# Tuning a nanobody against a BACON domain-containing protein

The target is a BACON domain-containing protein from Weeksellaceae.

Target sequence: MNFTLPLIASIAILSVFSSCKEREEDPNESLSVAFTVQATPGVKIKSVVTQVGTVQSTKFNVPGTTWSSEPQIVNTSQGAVHLASTAEGTGADSRLIVRIFVNGEQKAVDTANGINLMAKTVVDFNK

Starting nanobody, numbered sequentially along the chain: DVQLQASGGGSVQAGGSLRLSCVASQNLSRFSALGWYRQVPGSQRERVALILGSFIDYAGSVEGRFTISRDNAKNSIYLQMNNLKPEDSAVYYCRALSRGDYWGQGTQVTVSS

The predicted pose of the binder on its target:
Amino acid sequence: MNFTLPLIASIAILSVFSSCKEREEDPNESLSVAFTVQATPGVKIKSVVTQVGTVQSTKFNVPGTTWSSEPQIVNTSQGAVHLASTAEGTGADSRLIVRIFVNGEQKAVDTANGINLMAKTVVDFNK
Amino acid sequence: DVQLQASGGGSVQAGGSLRLSCVASQNLSRFSALGWYRQVPGSQRERVALILGSFIDYAGSVEGRFTISRDNAKNSIYLQMNNLKPEDSAVYYCRALSRGDYWGQGTQVTVSS
Repeated sequence: MNFTLPLIASIAILSVFSSCKEREEDPNESLSVAFTVQATPGVKIKSVVTQVGTVQSTKFNVPGTTWSSEPQIVNTSQGAVHLASTAEGTGADSRLIVRIFVNGEQKAVDTANGINLMAKTVVDFNK
Repeated sequence: DVQLQASGGGSVQAGGSLRLSCVASQNLSRFSALGWYRQVPGSQRERVALILGSFIDYAGSVEGRFTISRDNAKNSIYLQMNNLKPEDSAVYYCRALSRGDYWGQGTQVTVSS
């Protein structure tokens, strides 16, 4: 057995460094994506912007302190998914949290604190 | 392939309670999202309750009255529906999402005034 191994034997040794190297023979795959926005009591969520590839969606004046998108199937050929939200807090302890879930796992998060709240995050499928 | 079997629907008077159940053919931990949706004839299916990892979201019209839950040992998703109103009458569908999007066959809920 021949090793193309200098690179691949790094496998045996260096699987320590990279917990999970997927075999990427399939450069595009379908993933589930969901976006969530969460805020502390009294915060007014002013906008939620989601973007899947080049397609953007905006919601204004979201009622309540929580919001979630419909979960959707996204192909990695779309490049990336983005989430941004703005909100108005009631004081220094007010918080706005934005999250992106991919295949049910939180893959990106951002938190803002204060009165003028803005949080944004991204999952880039090209990495 | 994933199969979802919904049950627990029926007829109740306003103010009553029902518990819907949905049994999955696979372990629930394999799904990224689990939910309950409902549809009246002639309308679009609407989301009632959603589990996304640790995040749970409810439609405003059912918040405080309905509770979604799961039992991984039984591969089951539940919707506890309390203080039912006539406008809650619909066919209720469970949903599980992973790489594919799977729906139960529906269970009818009818609330009479």

Every structure and outcome here comes from computer prediction, and no binding was measured.

## S98T

In the computational model, does S98T tighten or loosen the complex? Neither; it is about as stable as with the starting design, which remains the parent.

In the binder's CDR3 loop, serine and threonine both only graze target S32 and I73, so the extra methyl seems to find little to grip. Binder F55 loses its packing against target T66 and S68 at no evident cost.

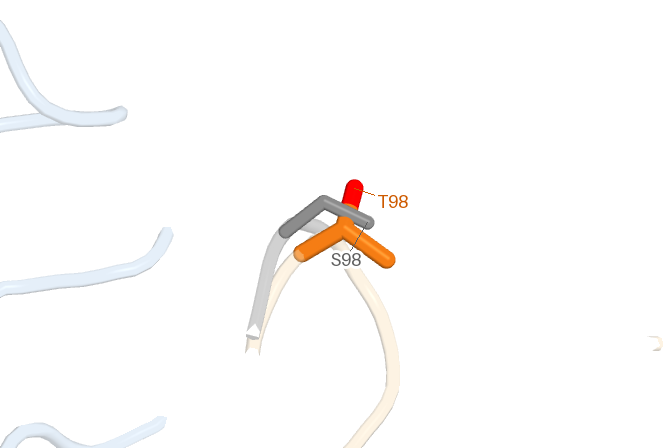
S98T is shown with no target residue near enough to draw; close-ups color old side chains gray, new ones orange and target residues blue. The close-ups each come from a single predicted structure, whose polar contacts are dashed; a bond that most other predictions lack is treated as absent in the text.

## S32A

Is S32A positive, negative or null for predicted affinity? Positive, most likely, and this variant becomes the parent.

The binder's CDR1 serine hydrogen-bonds to target S32 and rests against N103. Alanine gives up the bond but keeps the N103 contact, while binder L97 gains packing on target Q72. Perhaps the hydroxyl's bond does not repay the cost of shedding water.

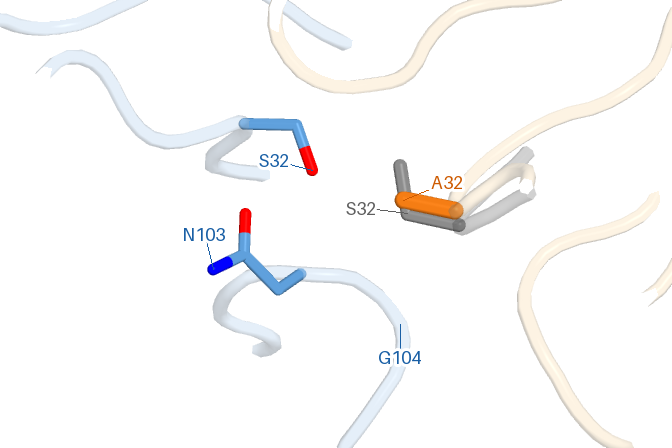
S32A is shown with target S32, N103 and G104.

## G100S

Does G100S undermine the parent's predicted binding? No, it keeps pace, and the parent is retained.

The binder's CDR3 glycine brushes target I73, while serine makes no lasting contact. Binder R47 also stops packing on target E70. Position 100 appears peripheral.

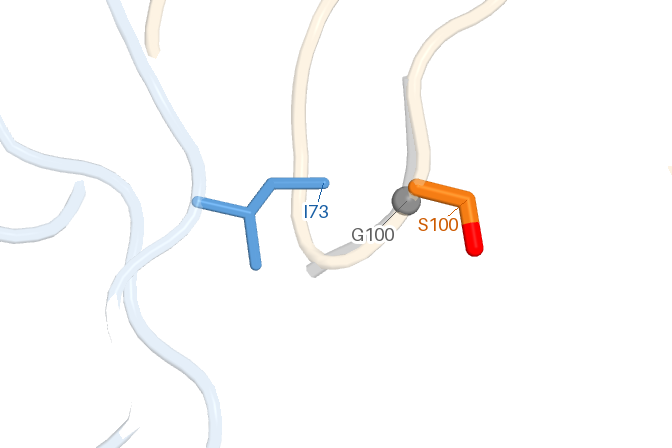
G100S is shown with target I73.

## L52T

If the binder carried L52T, would its modelled binding get stronger? No, it would stay about the same, so leucine stays.

In the binder's CDR2, leucine lies against target A34 and P71, and the smaller threonine against A34 and F101. Binder F55 picks up target Q38 as binder L97 lets go of Q72. These exchanges may simply cancel.

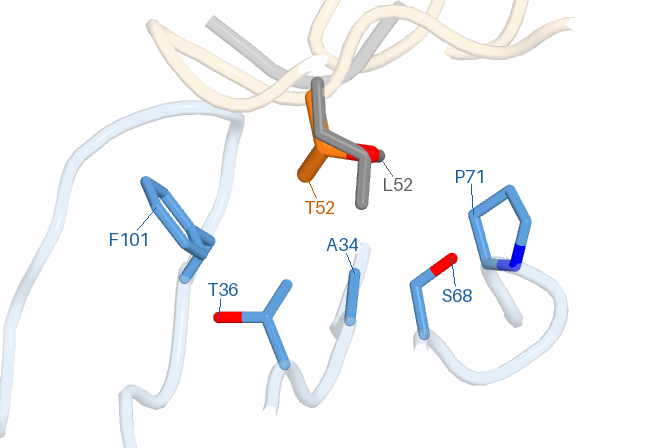
L52T is shown with target A34, T36, S68, P71 and F101.

## G53D

Does predicted binding get worse or better with G53D? Worse, most likely, and the change is dropped.

The binder's CDR2 glycine lightly touches target G104, and aspartate only skims F101 and G104. These contacts do not explain the decline. The loop may need glycine's flexibility or small size.

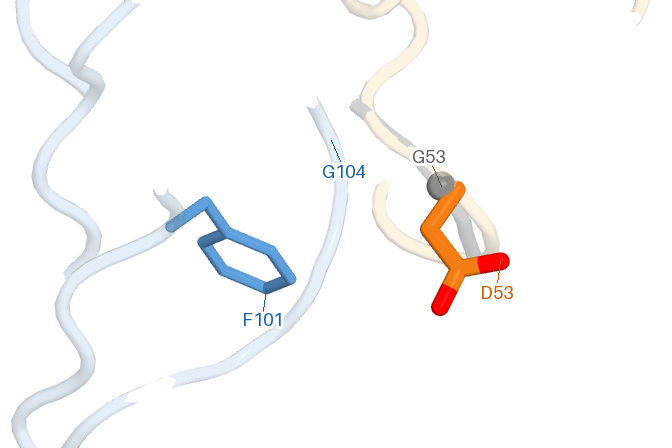
G53D is shown with target F101 and G104, the parent overlaid on the variant's pose.

## A32N and L97S

Do A32N and L97S tighten or loosen the modelled complex? They loosen it, and neither is kept.

In the binder's CDR1, asparagine adds target G104 to alanine's N103 contact, and binder F55 gains target Q38. In CDR3, however, leucine covers target S32, P71, Q72 and I73, whereas serine hardly reaches P71. Uncovering that partly hydrophobic patch is a plausible cost, though the two changes cannot be separated.

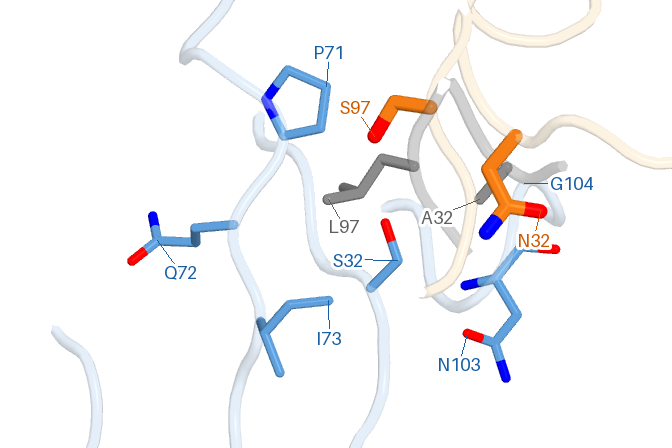
A32N and L97S are shown with target S32, P71, Q72, I73, N103 and G104.

## R95Q

How would you rate R95Q for predicted affinity: positive, negative or null? Strongly negative, most likely, so arginine stays.

From the binder's CDR3, R95 forms a salt bridge with target E70 and a hydrogen bond to the P71 backbone. With the shorter, neutral glutamine, the binder cannot be placed reliably. This suggests that arginine anchors the complex.

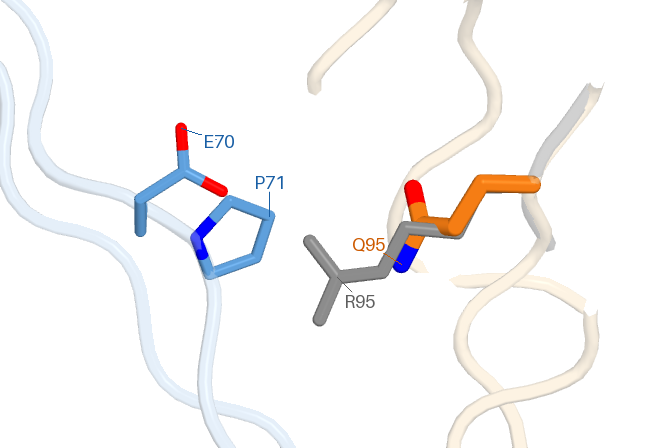
R95Q is shown with target E70 and P71, the variant overlaid on the parent's pose.

## D57L and R95K

Do D57L and R95K undermine what the parent is predicted to do well? Yes, severely, and both are discarded.

Binder D57, in CDR2, hydrogen-bonds to and packs against target S68; leucine's side chain cannot make that bond. Lysine keeps the charge facing target E70 but lacks arginine's broad guanidinium group. No dependable pose emerges, and either change could be responsible.

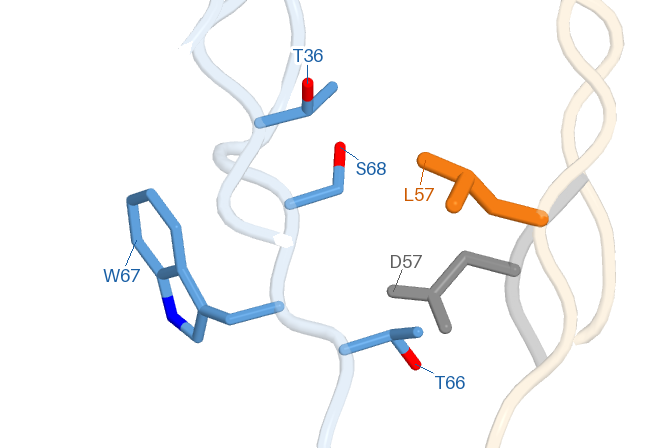
D57L is shown with target T36, T66, W67 and S68.

## S54D and L97H

With S54D and L97H, would the binder's computed binding get stronger? Yes, much stronger, and the new parent carries both alongside S32A.

In the binder's CDR2, serine has no lasting partner, but aspartate forms a salt bridge with target R99. In CDR3, histidine keeps leucine's packing on target P71 and I73, gives up Q72, and hydrogen-bonds to target S32. Binder F55 trades target S68 for Q38, and binder R47 stops packing on E70. Both new polar interactions look useful, but neither change can claim the gain alone.

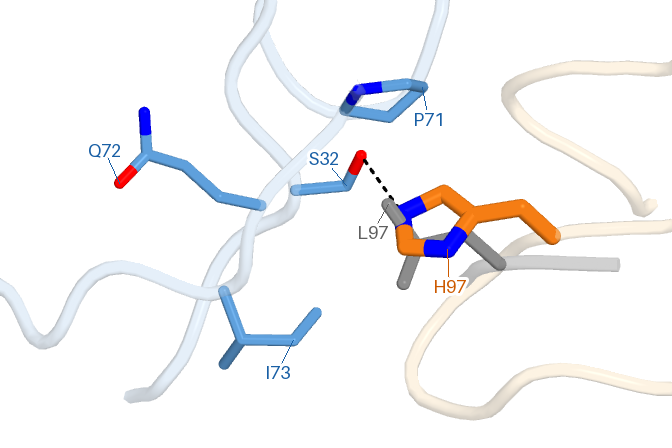
L97H is shown with target S32, P71, Q72 and I73.

## G53I and D54K

Is binding expected to get worse or better with G53I and D54K? Much worse, most likely, so the parent stands.

In the binder's CDR2, isoleucine presses on target G104, which glycine only brushes. Lysine loses aspartate's salt bridge to target R99 and finds no replacement, while binder F55 slips off target T66. Charge repulsion and a stiffer loop could both contribute.

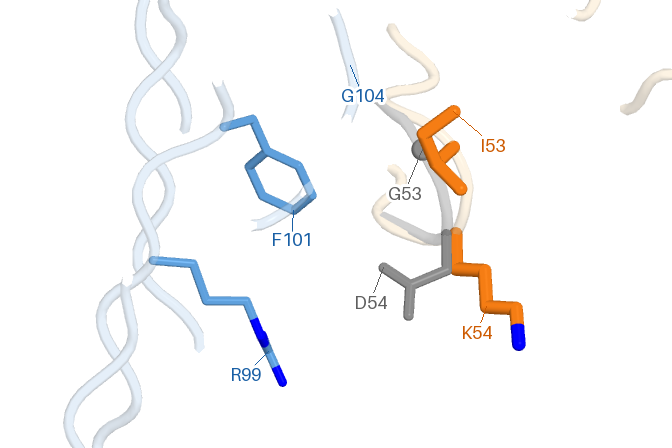
G53I and D54K are shown with target R99, F101 and G104.

## A33V and F55L

In the model, do A33V and F55L tighten or loosen the complex? They loosen it greatly and are set aside.

At binder position 33 in CDR1, valine sits against target P71 as alanine does. In CDR2, phenylalanine spans target T36, Q38, T66 and F101, but leucine holds only T36 and Q38. The binder also loses D54's salt bridge to target R99 and D57's packing on S68. Losing the ring is a likely cause, though valine may share the blame.

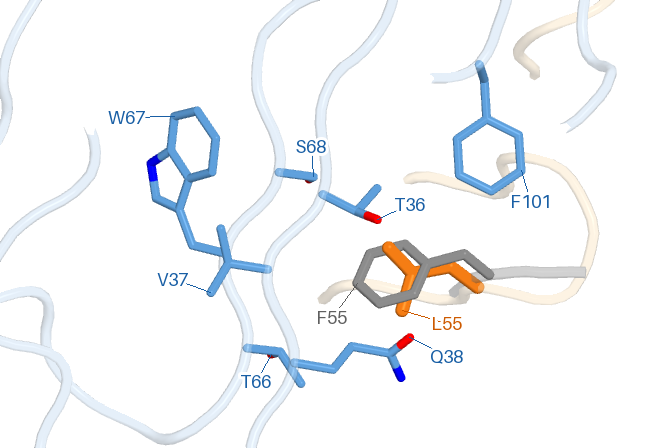
F55L is shown with target T36, V37, Q38, T66, W67, S68 and F101.

## F55M

Is F55M positive, negative or null for computed affinity? Strongly negative, most likely, and phenylalanine stays.

Like leucine, methionine at this binder position keeps target T36 and Q38 but misses T66 and F101. Here the change acts alone, so hydrophobicity seems insufficient: a broad, flat ring appears to suit the target's strands better than a flexible chain.

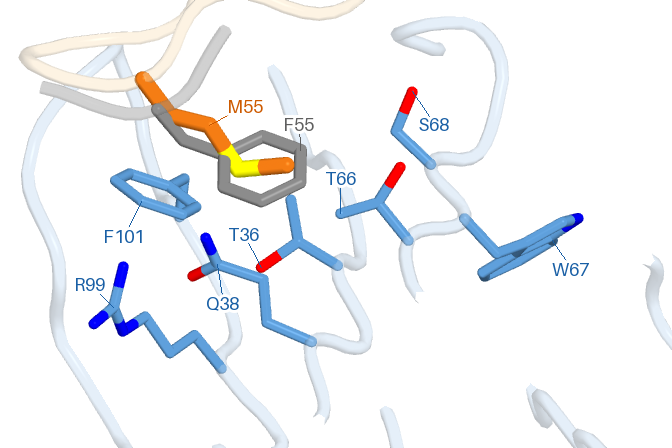
F55M is shown with target T36, Q38, T66, W67, S68, R99 and F101.

## L52S and F55T

Do L52S and F55T undermine the parent's modelled binding? Yes, heavily, so neither goes forward.

Both shrink the binder's CDR2 side chains. Serine only skims target A34, where leucine packs, and threonine trades the ring's wide coverage for packing and a hydrogen bond at target T36. Binder D57 gains target W67, and binder R99 pairs with target E29. Yet the binder loses its A32 contact with target N103, its R47 hydrogen bond to the S68 side chain and its D54 salt bridge. The new contacts apparently cannot compensate.

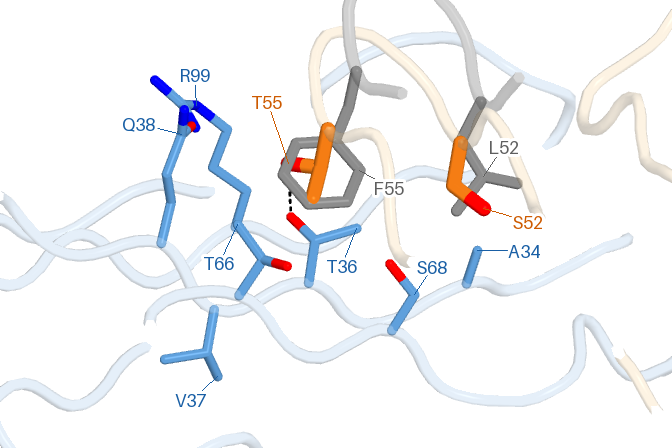
F55T and L52S are shown with target A34, T36, V37, Q38, T66, S68 and R99.

## F55T and H97D

If the binder carried F55T and H97D, would predicted binding strengthen? No, it would weaken sharply, and the parent is kept.

The variant has no trustworthy pose, so its contacts are unknown. It removes the binder's CDR2 ring and replaces the CDR3 histidine lying on target P71 and I73 with a charged group, probably a poor match for those nonpolar residues.

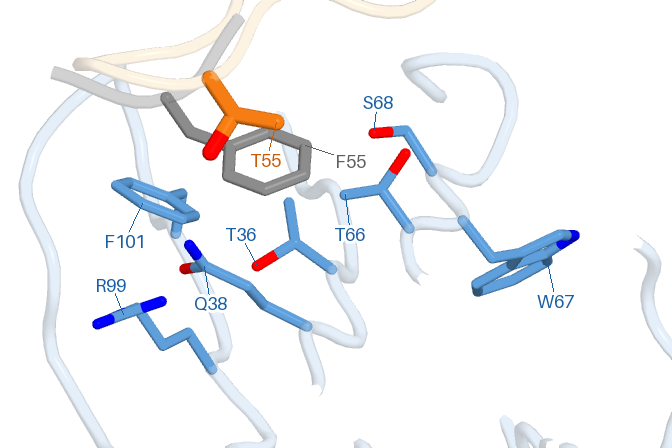
F55T is shown with target T36, Q38, T66, W67, S68, R99 and F101.

## R95E

Does modelled binding get worse or better with R95E? Far worse, most likely, and the change is rejected.

Glutamate replaces the binder's salt-bridge partner for target E70 with a like charge, which would be expected to repel it. As with glutamine, no convincing placement is found.

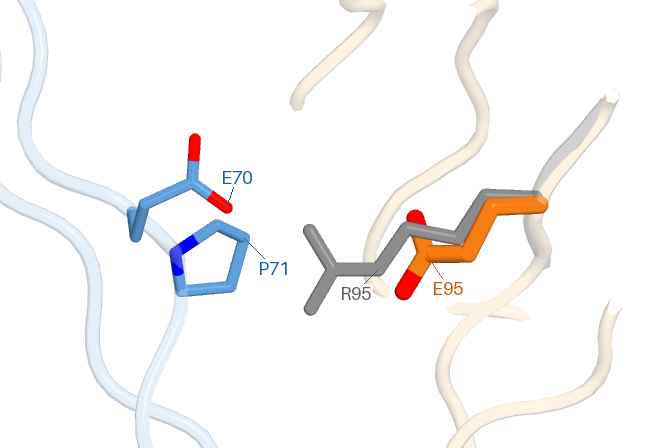
R95E is shown with target E70 and P71, the variant overlaid on the parent's pose.

## D54E and D57S

Do D54E and D57S tighten or loosen the predicted complex? They loosen it markedly, so both CDR2 aspartates stay.

Binder E54 keeps the negative charge yet loses the salt bridge to target R99, suggesting that length matters too. Binder D57 hydrogen-bonds to target T66 and S68, whereas serine scarcely reaches S68. Binder R47 also loses its bond to the S68 side chain. Either change could drive the decline.

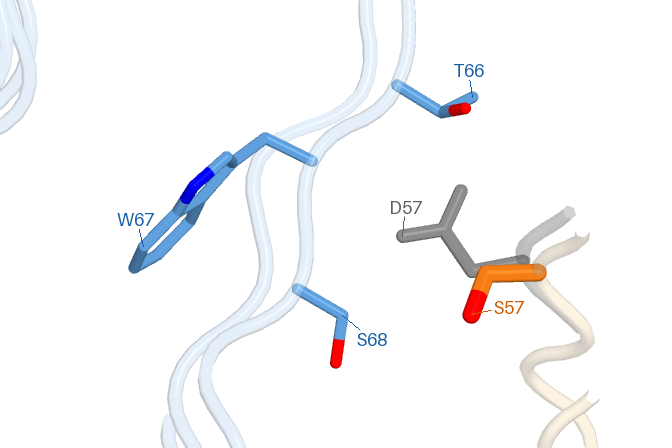
D57S is shown with target T66, W67 and S68.

## A32N and D54W

Would you rate A32N with D54W positive, negative or null for expected affinity? Negative, most likely, and the parent holds.

The binder's CDR1 asparagine touches target S32 as well as N103. In CDR2, tryptophan replaces the salt bridge with packing on target R99 and F101, and binder L52 gains target P71. Extra packing may not repay the lost charge pair, though asparagine could also cost something.

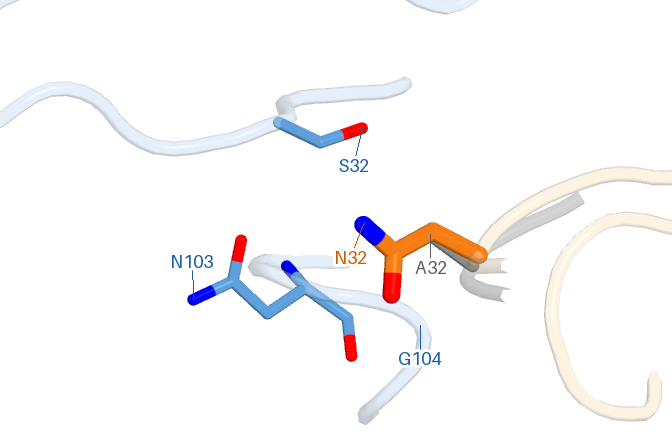
A32N is shown with target S32, N103 and G104.

## D54E and R95H

Do D54E and R95H undermine the parent's computed binding? Yes, badly, and neither is adopted.

Both alter binder residues that form salt bridges: glutamate lengthens the partner of target R99, and the shorter, mostly neutral histidine replaces the partner of target E70. The pose is too uncertain to read, as in every variant lacking R95.

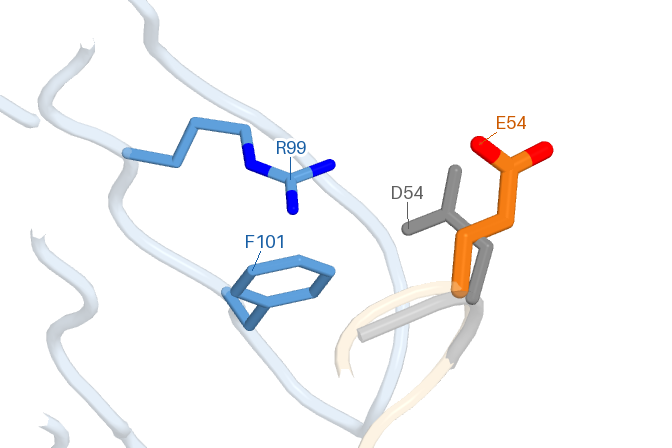
D54E is shown with target R99 and F101, the variant overlaid on the parent's pose.

## What this target wants from a binder

The best design carries S32A, S54D and L97H. It is predicted to bind much better than the starting nanobody, with a confidently modelled interface.

Final sequence: DVQLQASGGGSVQAGGSLRLSCVASQNLSRFAALGWYRQVPGSQRERVALILGDFIDYAGSVEGRFTISRDNAKNSIYLQMNNLKPEDSAVYYCRAHSRGDYWGQGTQVTVSS

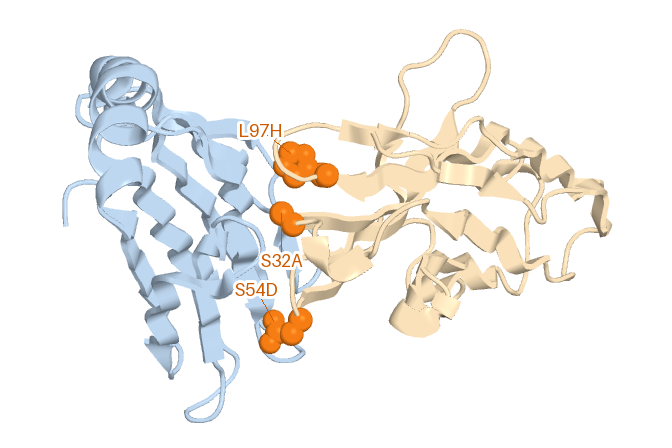
The final complex shows the target in pale blue, the binder in pale orange and the changed side chains as orange spheres.

The predictions favor arginine at binder position 95, facing target E70, and phenylalanine at 55, spread across target T36, Q38, T66 and F101. Replacing either alone is very costly. The binder's framework residues Y37 and R47 also engage target E70, though neither is varied.

Paired changes give less direct support for aspartate at binder position 54, opposite target R99, for aspartate at 57, bonding to target T66 and S68, and for histidine at 97, which covers target P71 and I73 while bonding to target S32.

The predictions also favor keeping the binder small at 32 and 53, with alanine and glycine, while modest changes at 52, 98 and 100 make little difference. They argue against losing the ring at 55, shrinking 97, or swapping out the salt-bridging residues, even for others of the same charge.